# Designing a minibinder against endoribonuclease YbeY

Target, endoribonuclease YbeY from Bacteria candidate phyla: MVAVNNLSGLTVDKALIKKIAEVVLKSEKKISQDISIVLVDANKMKDLNQRYRRKNRLTDVLTFPELDIVVCPQAVKNNAKAAKATFKAELARVVIHGILHFLDYDHEAGEKEAEKMRAKEDRYFRNIVFNNK

Starting binder: MSEKQRQVETYADLLKYAGNPGAYSEKGYRKRKRKLKKLAKEEGMEVEFDDEDDEDDEEEELLLLR

The predicted pose of the binder on its target:
Amino acid sequence: MVAVNNLSGLTVDKALIKKIAEVVLKSEKKISQDISIVLVDANKMKDLNQRYRRKNRLTDVLTFPELDIVVCPQAVKNNAKAAKATFKAELARVVIHGILHFLDYDHEAGEKEAEKMRAKEDRYFRNIVFNNK
Amino acid sequence: MSEKQRQVETYADLLKYAGNPGAYSEKGYRKRKRKLKKLAKEEGMEVEFDDEDDEDDEEEELLLLR
């Protein structure tokens, strides 16, 4: 079960986020996972990142293992602009990354595990962008 | 403070924030409070919410499942 809750104050396609998360979970054989993705504004994300990660800066995604994934659409928008990508494309990348991180793919990772995660992210991204036509 | 302890404190604030404008269903909110309190106990911490009545409801629910 994937729940998406938008507290960010920005209009965001929640159905797209839910679909992306469900595609990744199904392919990872984790569709029974109970996952919540909470969208927050920039001030709230900066506060969460400072308290949890001790980083006094904005981030686009923050994962609470076993609990929730938090996404900041404003940060995603900023990062999309910097990468010369669309908001929708960058949002998909962030959601894919957040789900894989939530499933603990990046914990205790060596170089090989990091490469596997990047390869999975790229594969999911291409499939999702291609299939949303 | 350890990373797990910071997780507990930070998530408690998030849950109060997200639950207080009602971003979760009632069942989803109670489930996350229960998970958080379990993690807090494992870290030697306590977390409190203004709506503590949910703990009584959760204990009663568990008894009914027996």

All structures and binding outcomes here are computed by a model, and none is measured.

## Mutant 1

Q: What does L14R/Y24H do to the starting binder, the first parent?

A: Predicted affinity falls sharply. In the parent, Leu14 lies against target Leu48 and Phe64, and Tyr24 hydrogen-bonds to target Asp68. The mutant cannot be placed reliably. A charge in that hydrophobic patch is probably costly, though either replacement could be responsible.

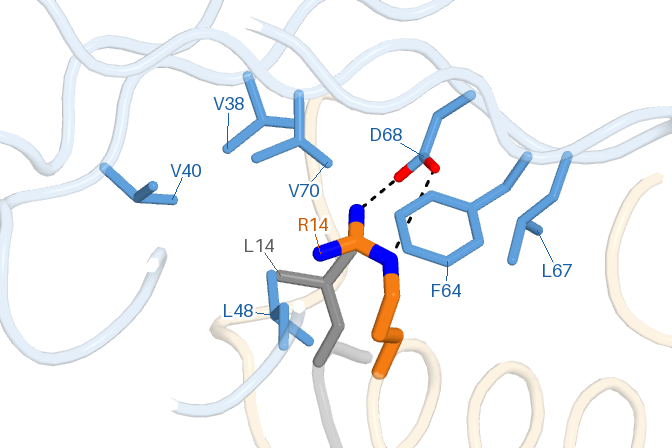
L14R (old side chain gray, new orange) with target residues in blue, including Leu48 and Phe64. Each close-up shows one of several predicted models, with close polar atoms joined by dashes; the text follows the consensus of the predictions, so the two can differ.

## Mutant 2

Q: How does Y24L/L39F fare?

A: It is predicted to bind worse, and its position on the target is uncertain. Leucine cannot make Tyr24's hydrogen bond to target Asp68, and phenylalanine may fit poorly where Leu39 meets target Leu67.

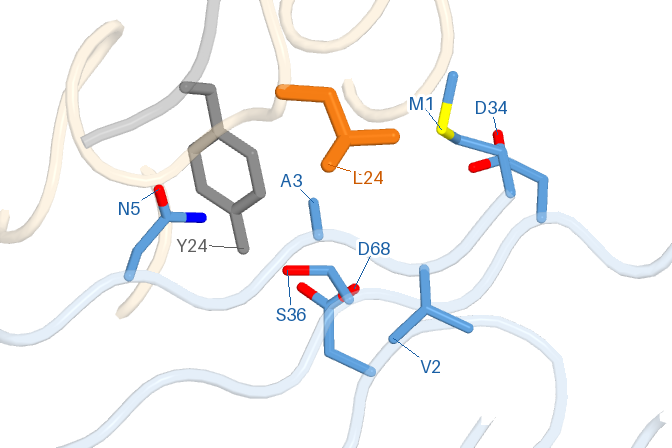
Y24L, overlaid on the parent's pose, with target Ser36 and Asp68.

## Mutant 3

Q: What follows from R6H/L14Q?

A: Predicted binding is much weaker, with no dependable pose. The parent's Arg6 hydrogen-bonds to the backbone of target Tyr52, which histidine may not reach. Polar glutamine also seems ill suited to target Leu48 and Phe64.

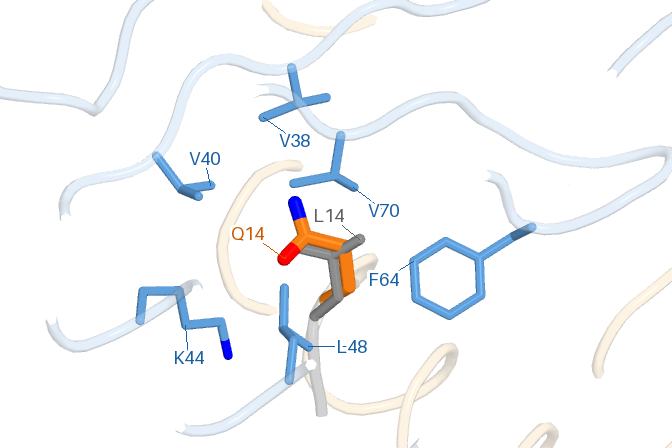
L14Q with target Leu48, Phe64 and Val70.

## Mutant 4

Q: What about E3Q/R6Q/L14Y/Y17V?

A: By the model, it is far less likely to bind. It replaces Arg6, Leu14 and Tyr17, the last of which rests on target Leu7 and Lys44. Burying a hydroxyl at binder position 14 may hurt, but without a trustworthy structure the cause stays open.

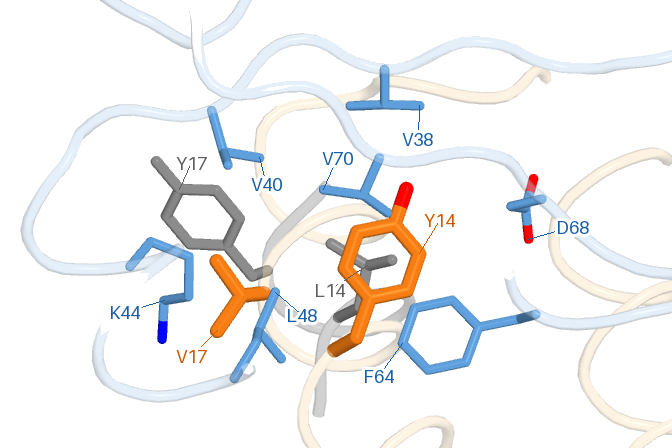
L14Y/Y17V with target Lys44, Leu48 and Phe64.

## Mutant 5

Q: How does D13T/L14I compare with the parent?

A: Predicted affinity is about the same, so the parent stays. Ile14 keeps the contacts with target Leu48 and Phe64 and adds Val70, while Thr13 gives up the salt bridge to target Arg51. The effects may cancel, or both may be small.

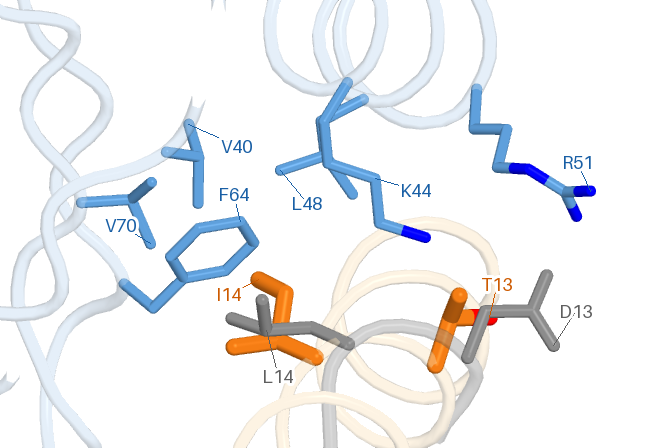
D13T/L14I with target Leu48, Arg51, Phe64 and Val70.

## Mutant 6

Q: What does L39E do alone?

A: Predicted binding is weaker. Leu39, on the binder's second helix, covers target Leu67, whereas glutamate finds no lasting partner. Contacts shift elsewhere too, but the result suggests that this nonpolar pairing matters.

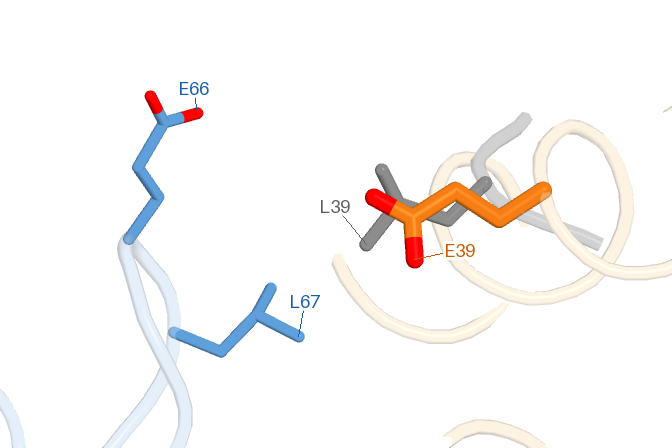
L39E with target Glu66 and Leu67.

## Mutant 7

Q: What is the effect of E3I/Q7M?

A: Predicted affinity rises, and this becomes the parent. On the binder's first helix, Ile3 settles against target Tyr52, which Glu3 only grazes. Met7 keeps target Tyr52 and gains Phe64, giving up Leu67 and a hydrogen bond to the Pro65 backbone. Nonpolar side chains plausibly suit these aromatic rings, though neither replacement is tested alone.

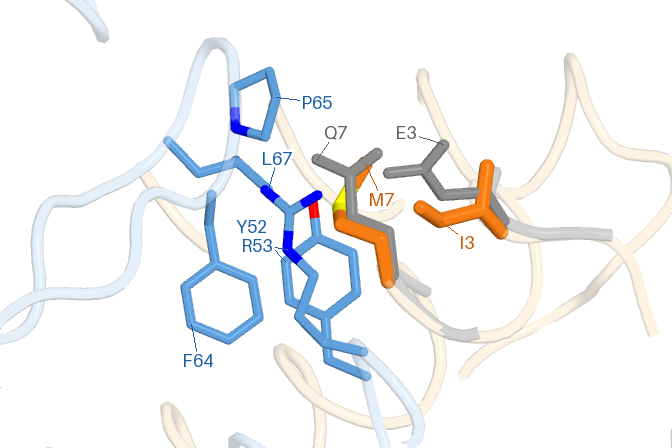
E3I/Q7M with target Tyr52, Phe64 and Pro65.

## Mutant 8

Q: What happens with A18G?

A: Predicted binding hardly moves, and the parent is kept. Ala18 only brushes target Leu7 and Val38, so its methyl group probably contributes little.

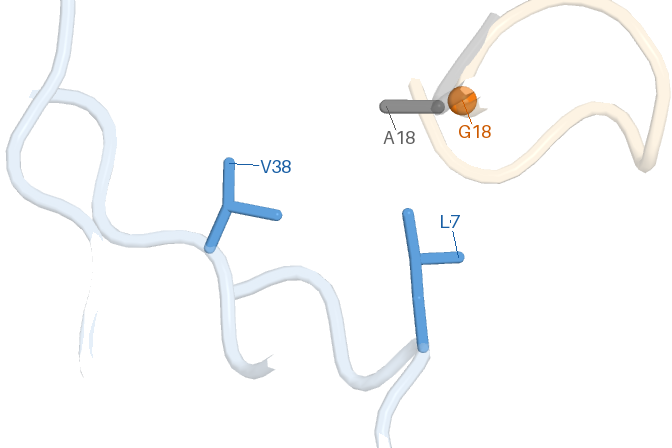
A18G with target Leu7 and Val38.

## Mutant 9

Q: How does R6K/Y17N/A23S/Y24E turn out?

A: It is predicted to bind far worse, and no reliable complex emerges. In the parent's loop, Ala23 touches target Asn5 and Leu7, and Tyr24 hydrogen-bonds to target Asp68. Glu24 could repel that aspartate, but the other replacements may share the blame.

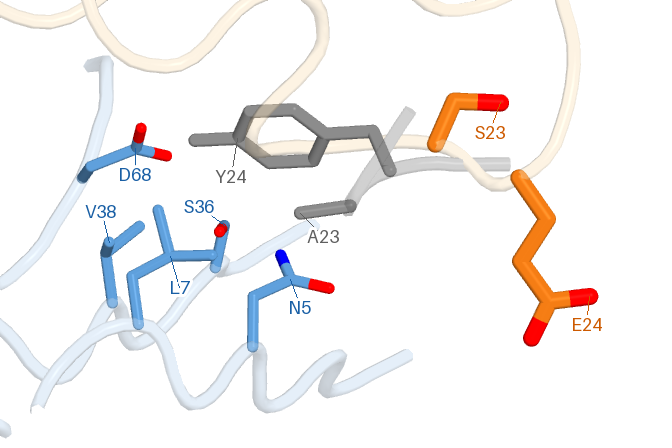
A23S/Y24E, overlaid on the parent's pose, with target Asn5, Leu7 and Asp68.

## Mutant 10

Q: What comes of P21R?

A: Predicted binding is stronger, and the replacement is carried forward. Pro21 has no persistent partner, while Arg21 lies against target Leu7, which binder Ala23 releases. The gain may come from this contact or from removing a proline at the end of the first helix.

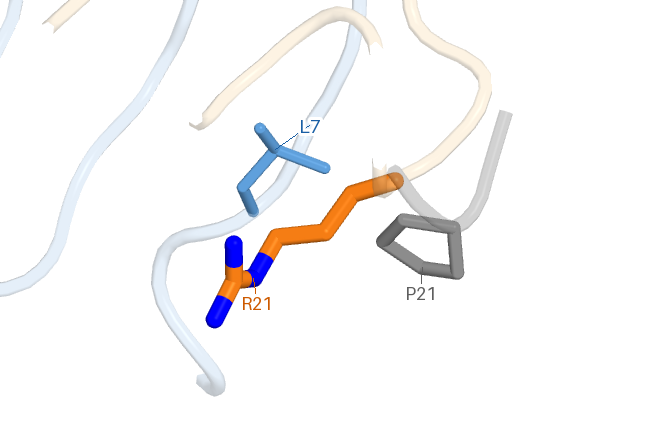
P21R with target Leu7.

## Mutant 11

Q: How does K31R compare?

A: Predicted affinity holds level, so Lys31 stays. Both side chains form a salt bridge with target Asp34, and arginine's extra contact there apparently adds little.

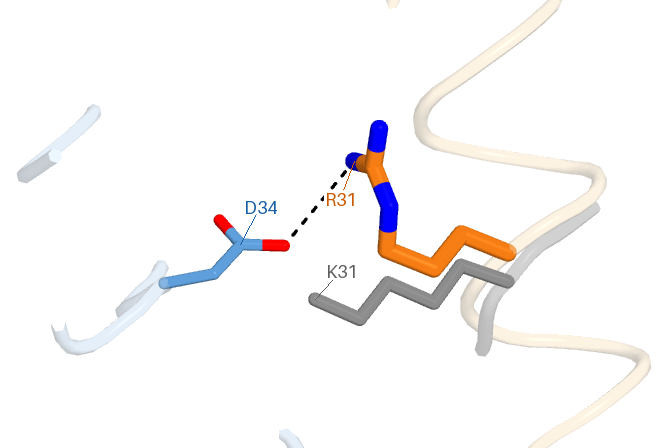
K31R with target Asp34.

## Mutant 12

Q: What does L14F/Y17E/K38R/E52P do?

A: It is predicted to bind better and becomes the parent. Phe14 leaves target Phe64 but spans Val38, Val40, Leu48 and Val70, apparently filling the hydrophobic patch more fully. Glu17 trades tyrosine's packing for a salt bridge to target Lys44, and Arg38 gains one to target Glu66. Binder position 52 stays off the interface. No single replacement can be credited.

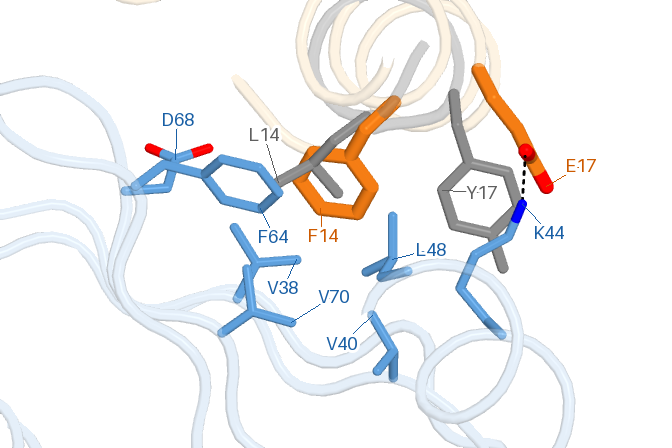
L14F/Y17E with target Val38, Val40, Lys44, Leu48 and Val70.

## Mutant 13

Q: What happens with K35R?

A: Predicted binding is essentially unchanged, and the parent stands. Arg35 keeps the hydrogen bond to the backbone of target Glu66 and swaps contact with Leu67 for a salt bridge to Asp34, seemingly an even trade.

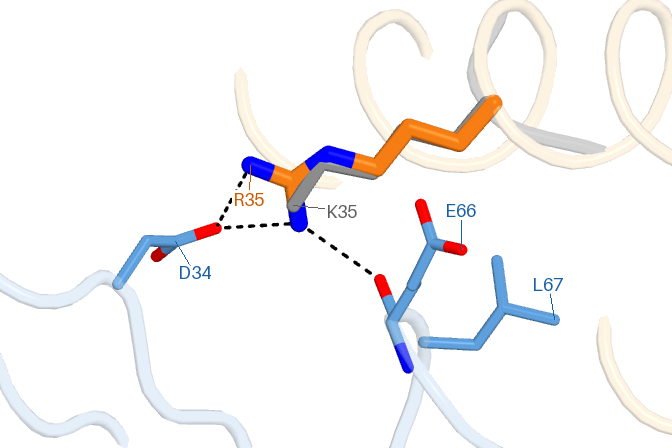
K35R with target Asp34, Glu66 and Leu67.

## Mutant 14

Q: How does Y11F/R21Y/A23L/K35S fare?

A: Predicted affinity falls steeply. Phe11 retains the ring's contacts but lacks the hydroxyl that bonds to target Asp68. Tyr21 and Ser35 lose hydrogen bonds to the target backbone at Leu7 and Glu66, respectively. Leu23 touches more surface but loses the backbone bond with target Asn5. Together, these polar losses probably outweigh the added packing.

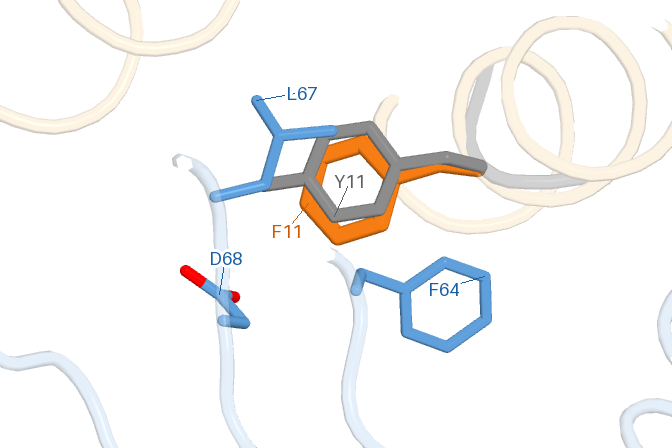
Y11F with target Phe64, Leu67 and Asp68.

## Mutant 15

Q: What is the effect of F14V/A23Y?

A: The model makes it much less likely to bind. Val14 reaches only Leu48 of the target's hydrophobic patch, suggesting that it is too small. Bulky Tyr23 gains contact with target Leu7 but may disturb the loop, since neighbouring Tyr24 loses packing against target Val38 and Asp68.

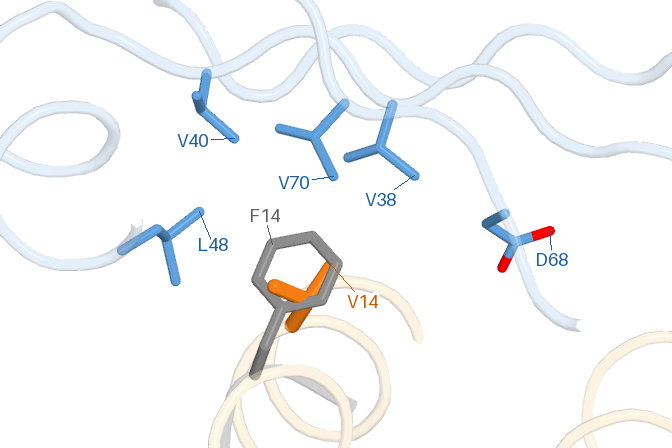
F14V with target Val38, Val40, Leu48 and Val70.

## Mutant 16

Q: What about I3L/A12F?

A: It is predicted to bind about as well as the parent, which is retained. Leu3 meets target Tyr52 as isoleucine does, and binder position 12 does not engage the target with either side chain.

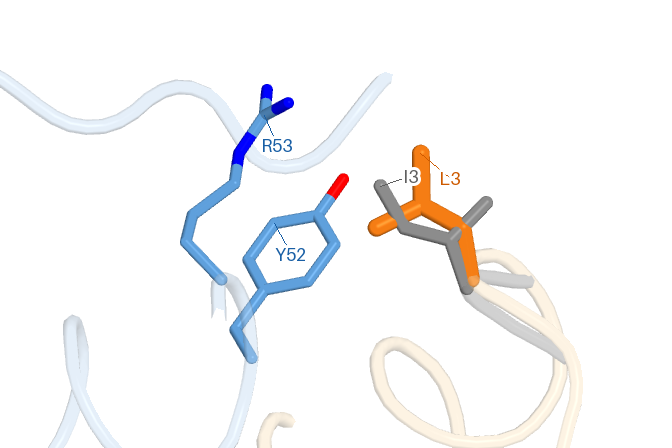
I3L with target Tyr52 and Arg53.

## Mutant 17

Q: What follows from K35R/R66Q?

A: Predicted affinity stays much the same, and neither replacement is kept. Arg35 again exchanges target Leu67 for Asp34, while the binder's residue 66 has no stable contact before or after.

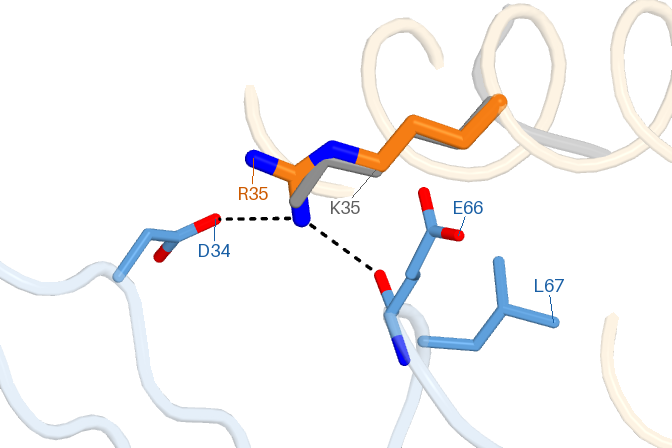
K35R with target Asp34, Glu66 and Leu67.

## What this target wants

The best design is mutant 12, which carries E3I/Q7M/L14F/Y17E/P21R/K38R/E52P relative to the start. It is predicted to bind far better than the starting binder, with a confidently modelled interface.

Its sequence: MSIKQRMVETYADFLKEAGNRGAYSEKGYRKRKRKLKRLAKEEGMEVEFDDPDDEDDEEEELLLLR

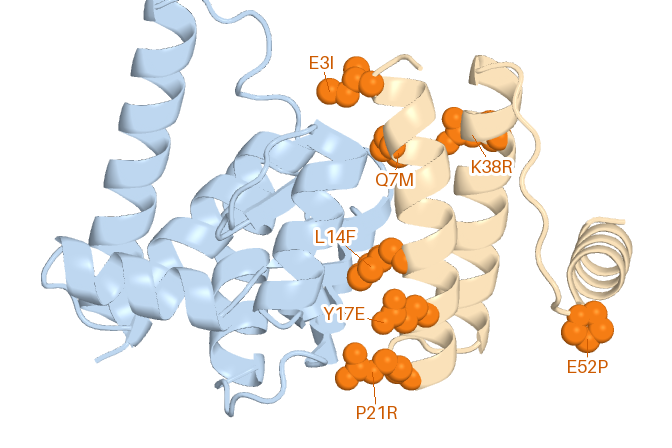
The whole final complex, with the target pale blue, the binder pale orange and side chains that differ from the start as orange spheres.

The predictions favor a nonpolar face on the binder's first helix: isoleucine or leucine at 3 and methionine at 7 against target Tyr52, with Thr10 alongside. Position 14 suits a large hydrophobic side chain facing target Val38, Val40, Leu48 and Val70. The best design has phenylalanine there, and leucine and isoleucine also serve.

Around that core, they favor hydrogen bonds and complementary charges. Binder Tyr11 and Tyr24 bond to target Asp68, Arg6 and Arg21 bond to the target backbone, and small Ala23 sits against target Asn5. Acidic binder residues 13 and 17 pair with target Arg51 and Lys44. On the second helix, basic residues at 31, 32, 35 and 38 face target Asp34, Glu66 and Asp68, while Leu39 covers target Leu67.

The predictions disfavor glutamate at binder position 39, a small, polar or charged residue at 14, and replacing Arg6, Tyr11, Ala23 or Tyr24. Only the first of these warnings rests on a lone replacement, and the rest are inferred from combinations.